Designing a minibinder against Amaricoccus SdhE

A surface crowded with arginine and lysine, with an isoleucine and a tryptophan among them, poses a mixed chemical problem: a binder must cover nonpolar atoms while leaving the charged tips either paired or in water. That is the site here, on the FAD assembly factor SdhE from Amaricoccus.

The target sequence is: MDDATRLKRLRIRAWRRGIRELDLLLGPYADAQVAVVPQTEVFERMLSENDTEVYDWFMERTSAPEEYLDLVFKIREFHGKQPIGFPQ

The starting binder, a helical protein of 94 residues, is: MSALERLEKKIEIQYKYFKKEKEKIEKKLEKSGGYDPELERLFEYADFPDFFVDVLDAIDVEDLSEEEQEELIDSLEEEFDEYIDLRREYYRRQ

Backbone model:
């Protein structure tokens, strides 16, 4: 599967999560994804994790695994470094 | 029956419902100028937003050639971009 097709799949999967607030974290980031291409494998792997666990990382209820720390930071940075409990 | 034909049969009913719901959204957006609780529900209810992931999941389990996968994903992305544009248009008005 080439990189372009992989990015298309990744966008689609990022926008539909089991938690709507997670849609809003991951979807817009995937759409802006010029910066995501170097991290495509890590991002794709994070989308395979349990949605509740991933959301807990962003809410800082639990610590993200080491492999995801940089990606979680970059997604937060993309959203303007919002505090826990993103404003709507 | 080919892998592609099996996939098409699997998703045919879901695609029909997706198209019907998309038409509702398009009609409501033409009439609405702001907040619309029915549009909120249409963008959020499981069958409509799940269609895209369900098709990707079906592609993953069928034994399709790389070319068949690329063509289906391209077509799916076209529908997906239209959906996202409708959602963005609605929320831009808010």
């Amino acid at each position: 599967m080439d990189d372009a097709t992989r990015l298309k799949r990744l966008r689609i999967r990022a926008w539909r999560r089991g938690i709507r607030e997670l849609d809003l974290l991951l979807g817009p980031y995937a759409d802006a994804q010029v910066a995501v291409v170097p991290q495509t494998e890590v991002f794709e792997r994070m989308l395979s994790e349990n949605d509740t666990e991933v959301y807990d990382w962003f809410m800082e209820r639990t610590s993200a695994p080491e492999e995801y720390l940089d990606l979680v930071f970059k997604i937060r940075e993309f959203h303007g470094k919002q505090p826990i409990g993103f404003p709507q | 029956m080919s892998a592609l034909e099996r996939l098409e049969k699997k998703i045919e009913i879901q695609y029909k419902y997706f198209k019907k719901e998309k038409e509702k959204i398009e009609k409501k957006l033409e009439k609405s100028g702001g907040y619309d609780p029915e549009l909120e529900r249409l963008f959020e209810y499981a069958d409509f937003p799940d269609f895209f992931v369900d098709v990707l999941d079906a592609i993953d389990v069928e034994d399709l050639s790389e070319e068949e996968q690329e063509e289906l994903i391209d077509s799916l992305e076209e529908e997906f971009d239209e959906y996202i544009d409708l959602r963005r248009e609605y929320y831009r008005r808010q």

All structures and binding effects described here are computed predictions rather than measurements.

At the start, binder helix 3 sets Asp50, Asp57 and Asp60 against target arginines, with Leu56 resting on target Ile12. Helix 4 brings Phe80 against target Arg11, Ile12 and Trp15. Each round mutates the best design so far, the incumbent, and its mutations are kept only if the variant improves on it.

Round 1 tries A46R/D50Q/F52G/L56Y. All told, the variant is predicted to bind far more weakly. No reliable complex emerges, so only the old contacts offer clues. Binder Asp50 gives up the charge that pairs with target Arg16, while loop position 46 adds a positive charge nearby. Tyrosine may also crowd the space Leu56 fills, and glycine may loosen helix 3.

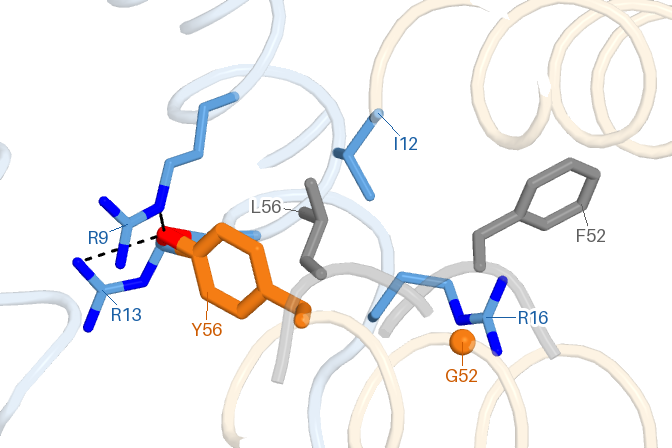
L56Y and F52G near target Arg9, Ile12, Arg13 and Arg16, with old side chains in gray, new ones in orange and target residues in blue. These views use one predicted model apiece and draw its polar contacts as dashes; the text follows the consensus of the predictions, so the two can differ.

Round 2 tries Y45F/I59L/E70Q/F80Y. Per the model, binding moves sharply downward, again without a dependable pose. Binder Tyr45 and Ile59 have no lasting target contact, and Glu70 lies against target Thr5. The centrally placed Phe80 is the natural suspect, though this round cannot single it out.

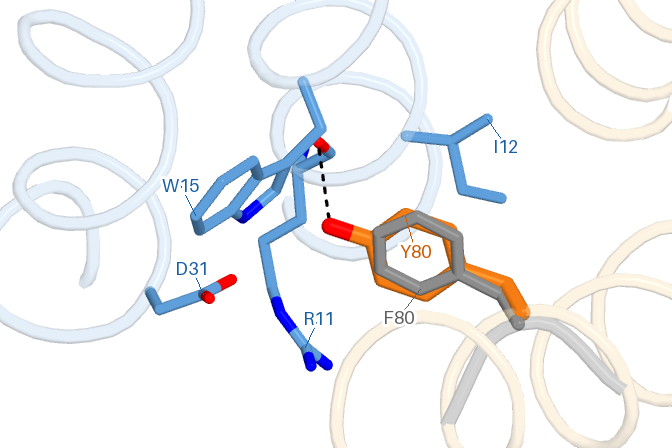
F80Y beside target Arg11, Ile12, Trp15 and Asp31.

Round 3 makes R93K, at the end of helix 4. Predicted affinity turns out higher, and this variant becomes the incumbent. Neither side chain keeps contact with the target. Elsewhere, binder Arg87 gains a hydrogen bond to the backbone of target Trp15, but the contacts do not explain how the mutation would bring that about.

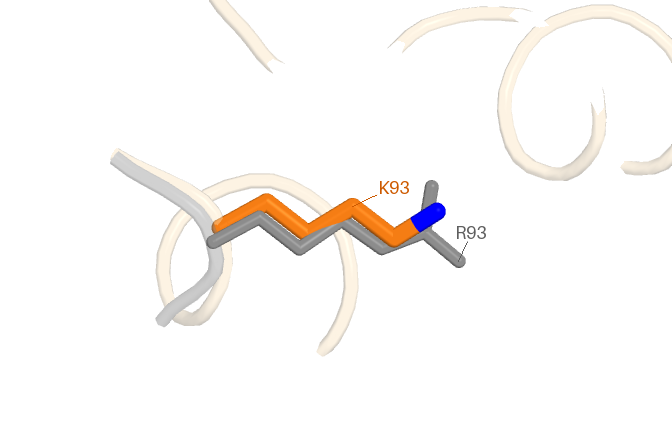
R93K, with the old binder laid onto the new pose and no target residue close enough to draw.

Round 4 tries D57Y/D81E/I84V/R87G. Overall, the variant is expected to bind more weakly. The binder loses salt bridges from Asp57 to target Arg13 and from Arg87 to target Asp23, along with the new backbone hydrogen bond, while Glu81 keeps the bridge to target Arg11. The pose shifts, and Val84 meets target Phe86 and Pro87 instead of Trp15. The lost polar links plausibly help hold the original alignment.

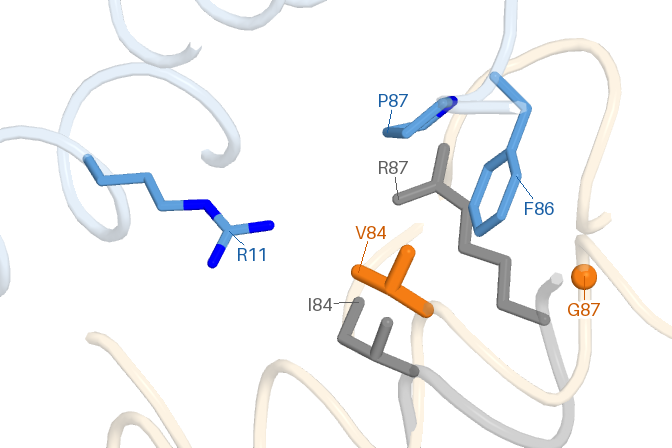
R87G and I84V with target Arg11, Phe86 and Pro87, the old binder laid onto the new pose.

Round 5 makes E77F in helix 4. Modelled binding moves neither clearly up nor down, so the incumbent stays. Binder Glu77 forms a salt bridge with target Arg11, whereas the phenyl ring lies against target Lys8, Arg11 and Ile12. Lysine and arginine have long hydrocarbon stems, and the added nonpolar contact seems roughly to repay the lost ion pair.

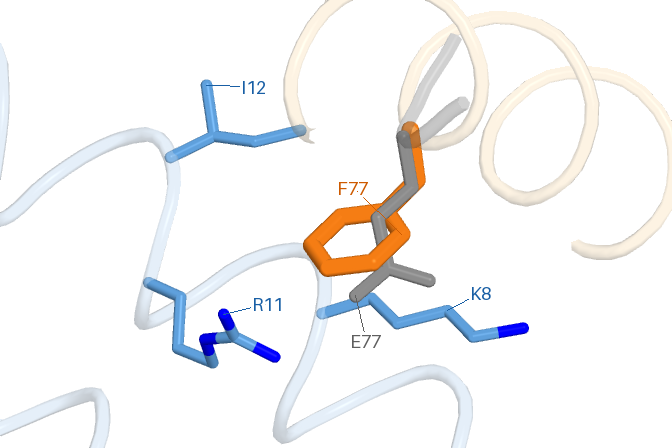
E77F beside target Lys8, Arg11 and Ile12.

Round 6 tries F52Y/D60Y/R87L/R88N. Computed affinity comes out far lower, and the binder cannot be placed with confidence. The mutations remove the charges that link binder Asp60 to target Arg9 and Arg13, Arg87 to target Asp23, and Arg88 to target Asp31. Stripping ion pairs from both helices together is a likely cause.

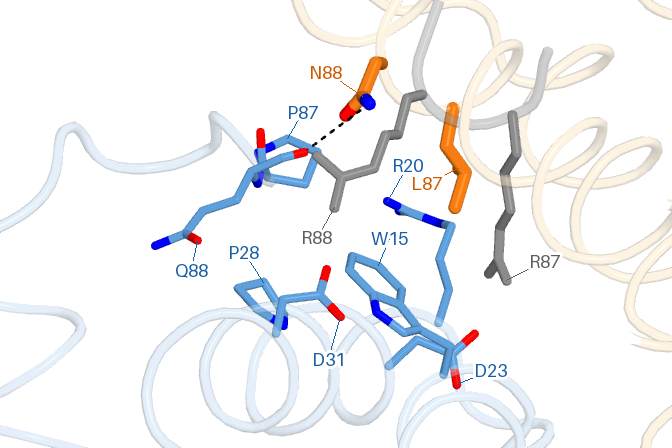
R87L and R88N near target Trp15, Arg20, Asp23 and Asp31.

Round 7 makes F80Y alone. This variant is predicted to bind more weakly. The tyrosine touches the same target residues as the phenylalanine, Arg11, Ile12 and Trp15, so the contacts give no direct explanation. The only chemical difference is a hydroxyl, which may be costly to fit or to pull out of water here.

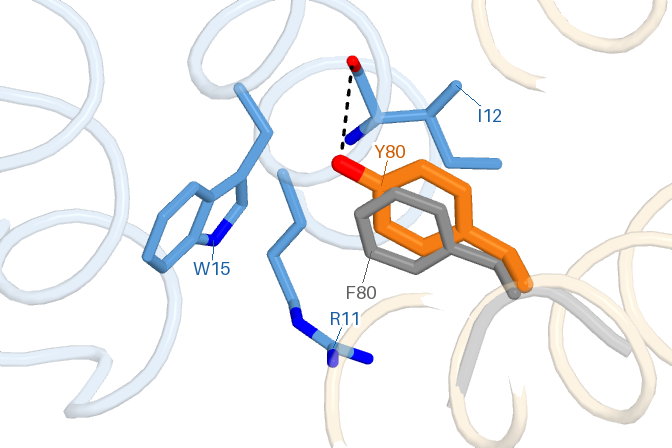
F80Y against target Arg11, Ile12 and Trp15.

Round 8 tries I73W/F80W/I84Y/R87Q. In the model, binding falls steeply, with no trustworthy pose. Binder Ile73 ordinarily fits against target Thr5, Lys8 and Arg9, while Phe80 and Ile84 meet target Trp15. Enlarging all three may push helix 4 away, and Gln87 cannot replace the salt bridge to target Asp23.

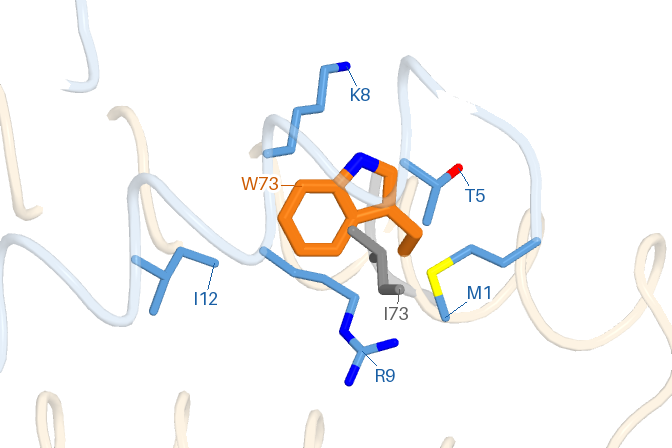
I73W among target Met1, Thr5, Lys8, Arg9 and Ile12.

Round 9 tries E40Q/E70Q/D74S/F80Y. Predicted affinity turns out lower. Binder Gln40 only grazes target Arg20, its former salt-bridge partner, although binder Glu44 takes up that pairing. Ser74 reduces the bridge with target Lys8 to a hydrogen bond, and Gln70 removes a repulsion with target Asp2. Tyr80 now hydrogen-bonds to target Trp15, Asp31 and the Arg11 backbone, a reminder that extra hydrogen bonds need not add up to a better design.

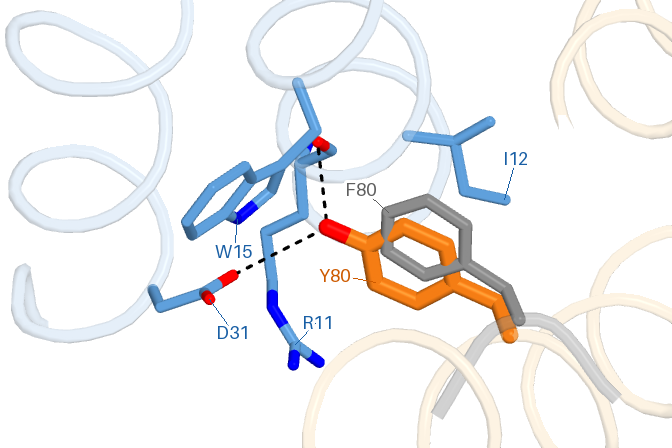
F80Y with target Arg11, Ile12, Trp15 and Asp31.

Round 10 tries D60N/E66Q/E70D/R88E. On balance, the variant is expected to bind more weakly. Binder Asn60 offers only a hydrogen bond to target Arg9, where aspartate bridges both Arg9 and Arg13. Glu88 still leans on target Trp15 but cannot pair with target Asp31. These losses probably outweigh the small additions by Gln66 and Asp70 at the target's N-terminus.

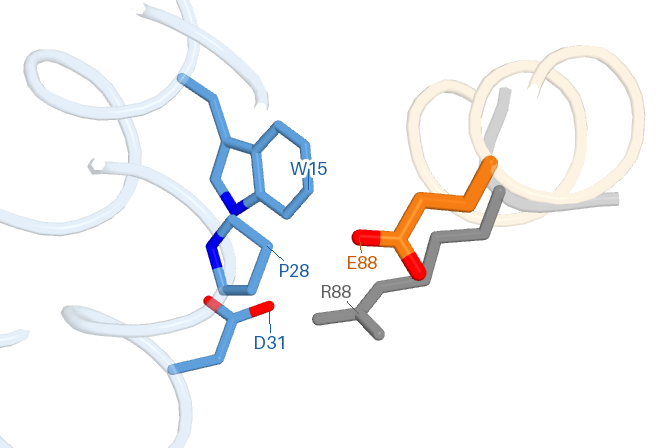
R88E near target Trp15, Pro28 and Asp31.

Round 11 tries E40K/D60E/E66M/Y91V. Relative to the incumbent, modelled binding moves downward. Binder Glu60 preserves the bridges to target Arg9 and Arg13, so the cause may lie elsewhere. Lys40 loses the pairing with target Arg20, Val91 gives up the tyrosine's contact with target Arg20 and Leu24, and Met66 trades a hydrogen bond to the backbone of target Met1 for simple packing.

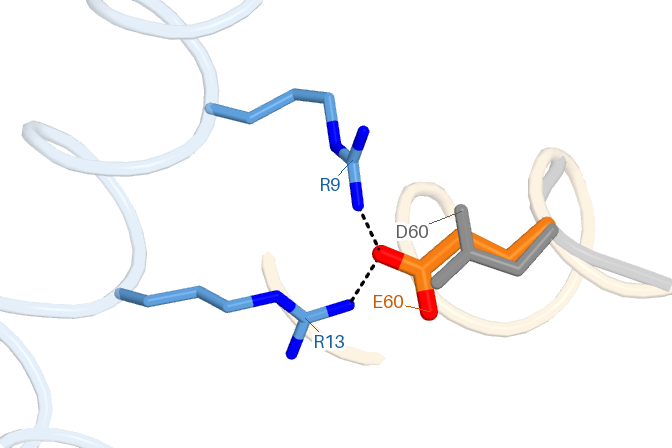
D60E facing target Arg9 and Arg13.

Round 12 tries E44S/F52N/D60S/D74N. Computed affinity ends up much lower. Binder Ser44 lets go of target Arg16 and Arg20, Ser60 no longer reaches target Arg9 or Arg13, and Asn74 keeps just a hydrogen bond to target Lys8. Removing these acids opposite a basic surface is presumably costly. Position 52 only brushes target Ile12 either way, so any effect there may act through the binder's fold.

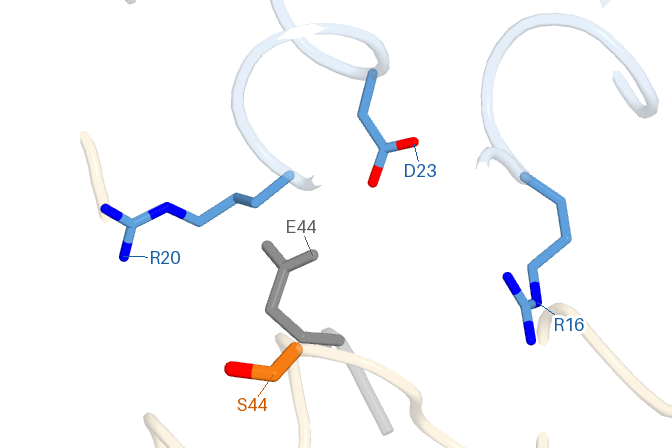
E44S near target Arg16, Arg20 and Asp23.

Round 13 tries P49S/I84N/D85E/R88K. All told, the variant is predicted to bind more strongly, and all four mutations join Lys93 in the incumbent. Binder Pro49 merely rests against target Arg16, whereas serine hydrogen-bonds to it, including through the backbone. Asn84 stays on target Trp15, Lys88 exchanges the bridge to target Asp31 for contact with Phe86 and Pro87, and Glu85 makes no lasting contact. Ser49 is an appealing explanation, but it is not tested alone, and binder Asp50 loses its own bridge to Arg16.

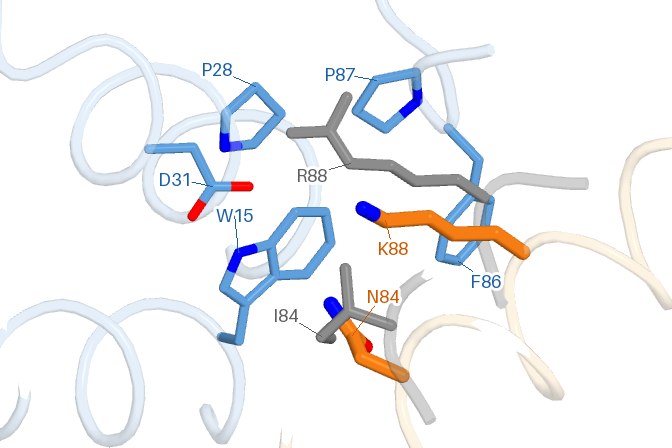
R88K and I84N with target Trp15, Pro28, Asp31, Phe86 and Pro87.

Round 14 makes L56D in helix 3. Per the model, binding stays about level, and leucine is retained. The aspartate still touches target Ile12 and adds a salt bridge and a backbone hydrogen bond with target Arg9, but leaves Arg13. Meanwhile target Arg16 switches from binder Ser49 back to Asp50. Gains and losses appear to cancel.

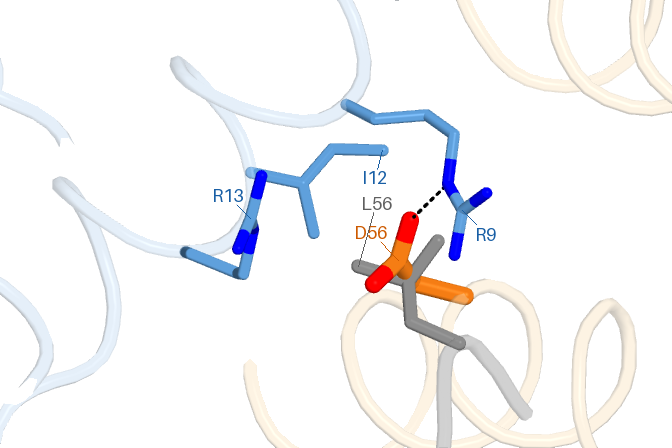
L56D beside target Arg9, Ile12 and Arg13.

Round 15 tries D57Y/D60T/D74V/N84D. Predicted affinity turns out far lower, and no convincing complex forms. The three binder aspartates removed are the partners of target Lys8, Arg9 and Arg13, so much of the charge matching along that helix is presumably gone. The new acid at position 84, which faces target Trp15 in the incumbent, seems poorly placed to compensate.

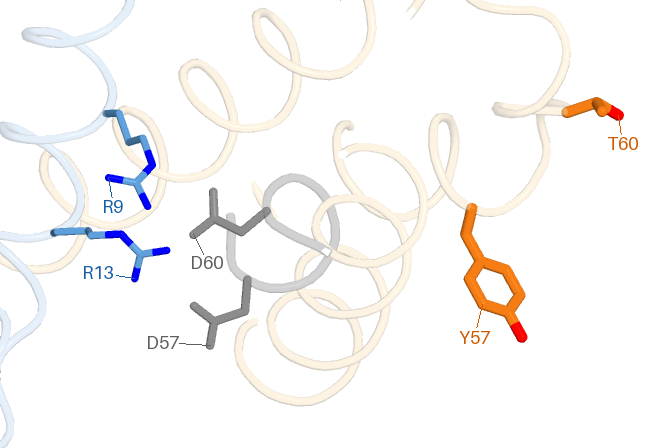
D60T and D57Y near target Arg9 and Arg13, the variant laid onto the earlier design's pose.

Round 16 tries Q14E/V53I/E66D/E77F. Taken together, the mutations give stronger predicted binding, and all are kept. Binder Ile53 reaches target Arg13 as well as Arg16, and Phe77 again covers target Lys8, Arg11 and Ile12, although Arg11 loses its bridges to binder positions 77 and 81. Asp66 keeps the hydrogen bond to the backbone of target Met1, binder Gln69 and Glu70 close in on that residue, and Glu14 stays off the interface. Since E77F alone is about neutral in round 5, the gain may come from its companions or from the combination.

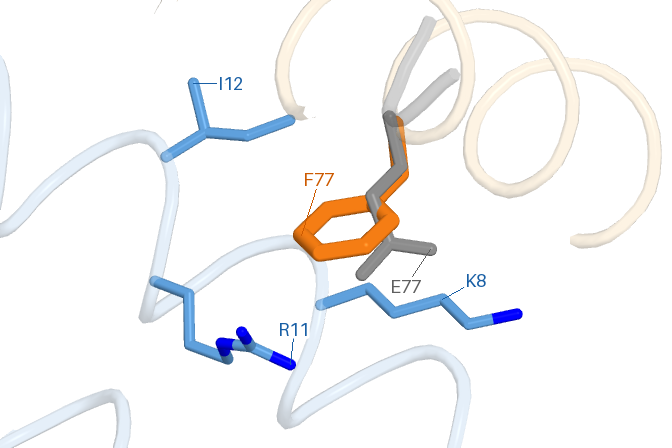
E77F against target Lys8, Arg11 and Ile12.

This variant is the best overall. It carries Q14E/P49S/V53I/E66D/E77F/I84N/D85E/R88K/R93K and is predicted to bind far better than the start, with a confidently modelled interface.

Its sequence is: MSALERLEKKIEIEYKYFKKEKEKIEKKLEKSGGYDPELERLFEYADFSDFFIDVLDAIDVEDLSDEEQEELIDSLFEEFDEYNELRKEYYRKQ

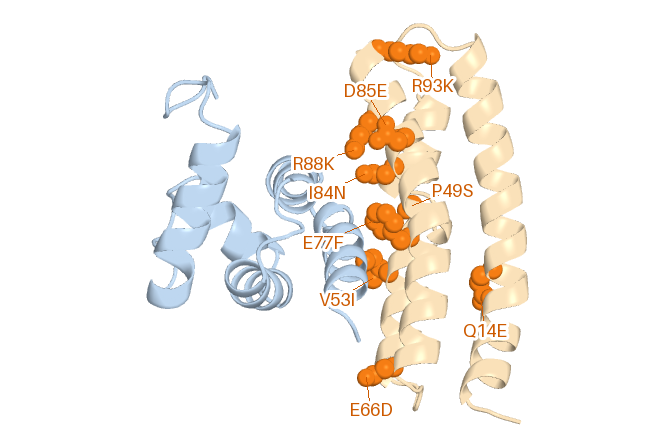
The whole final complex, with the target in pale blue, the binder in pale orange and side chains that differ from the start as orange spheres.

The predictions favor a nonpolar center ringed by matched charges. Binder Leu56, Leu76, Phe77 and Phe80 gather around target Ile12, flanked by Ile53 and Ile73. Position 80, which also meets target Trp15, prefers phenylalanine to tyrosine, whereas 56 and 77 tolerate an acid that can reach an arginine. Around this center, the favored binder has acids at 40, 57, 60 and 74 for target Arg20, Arg13, Arg9 and Lys8, a small hydrogen-bonding residue at 49 for target Arg16, and basic residues at 87 and 88 for target Asp23 and Asp31. Lysine is preferred at 93, for no clear structural reason.

Most of these preferences are inferred from grouped mutations. With that caution, the predictions argue against neutralizing several paired charges, enlarging several contact residues on helix 4 at once, or replacing binder Phe52, which hardly meets the target but may support the fold.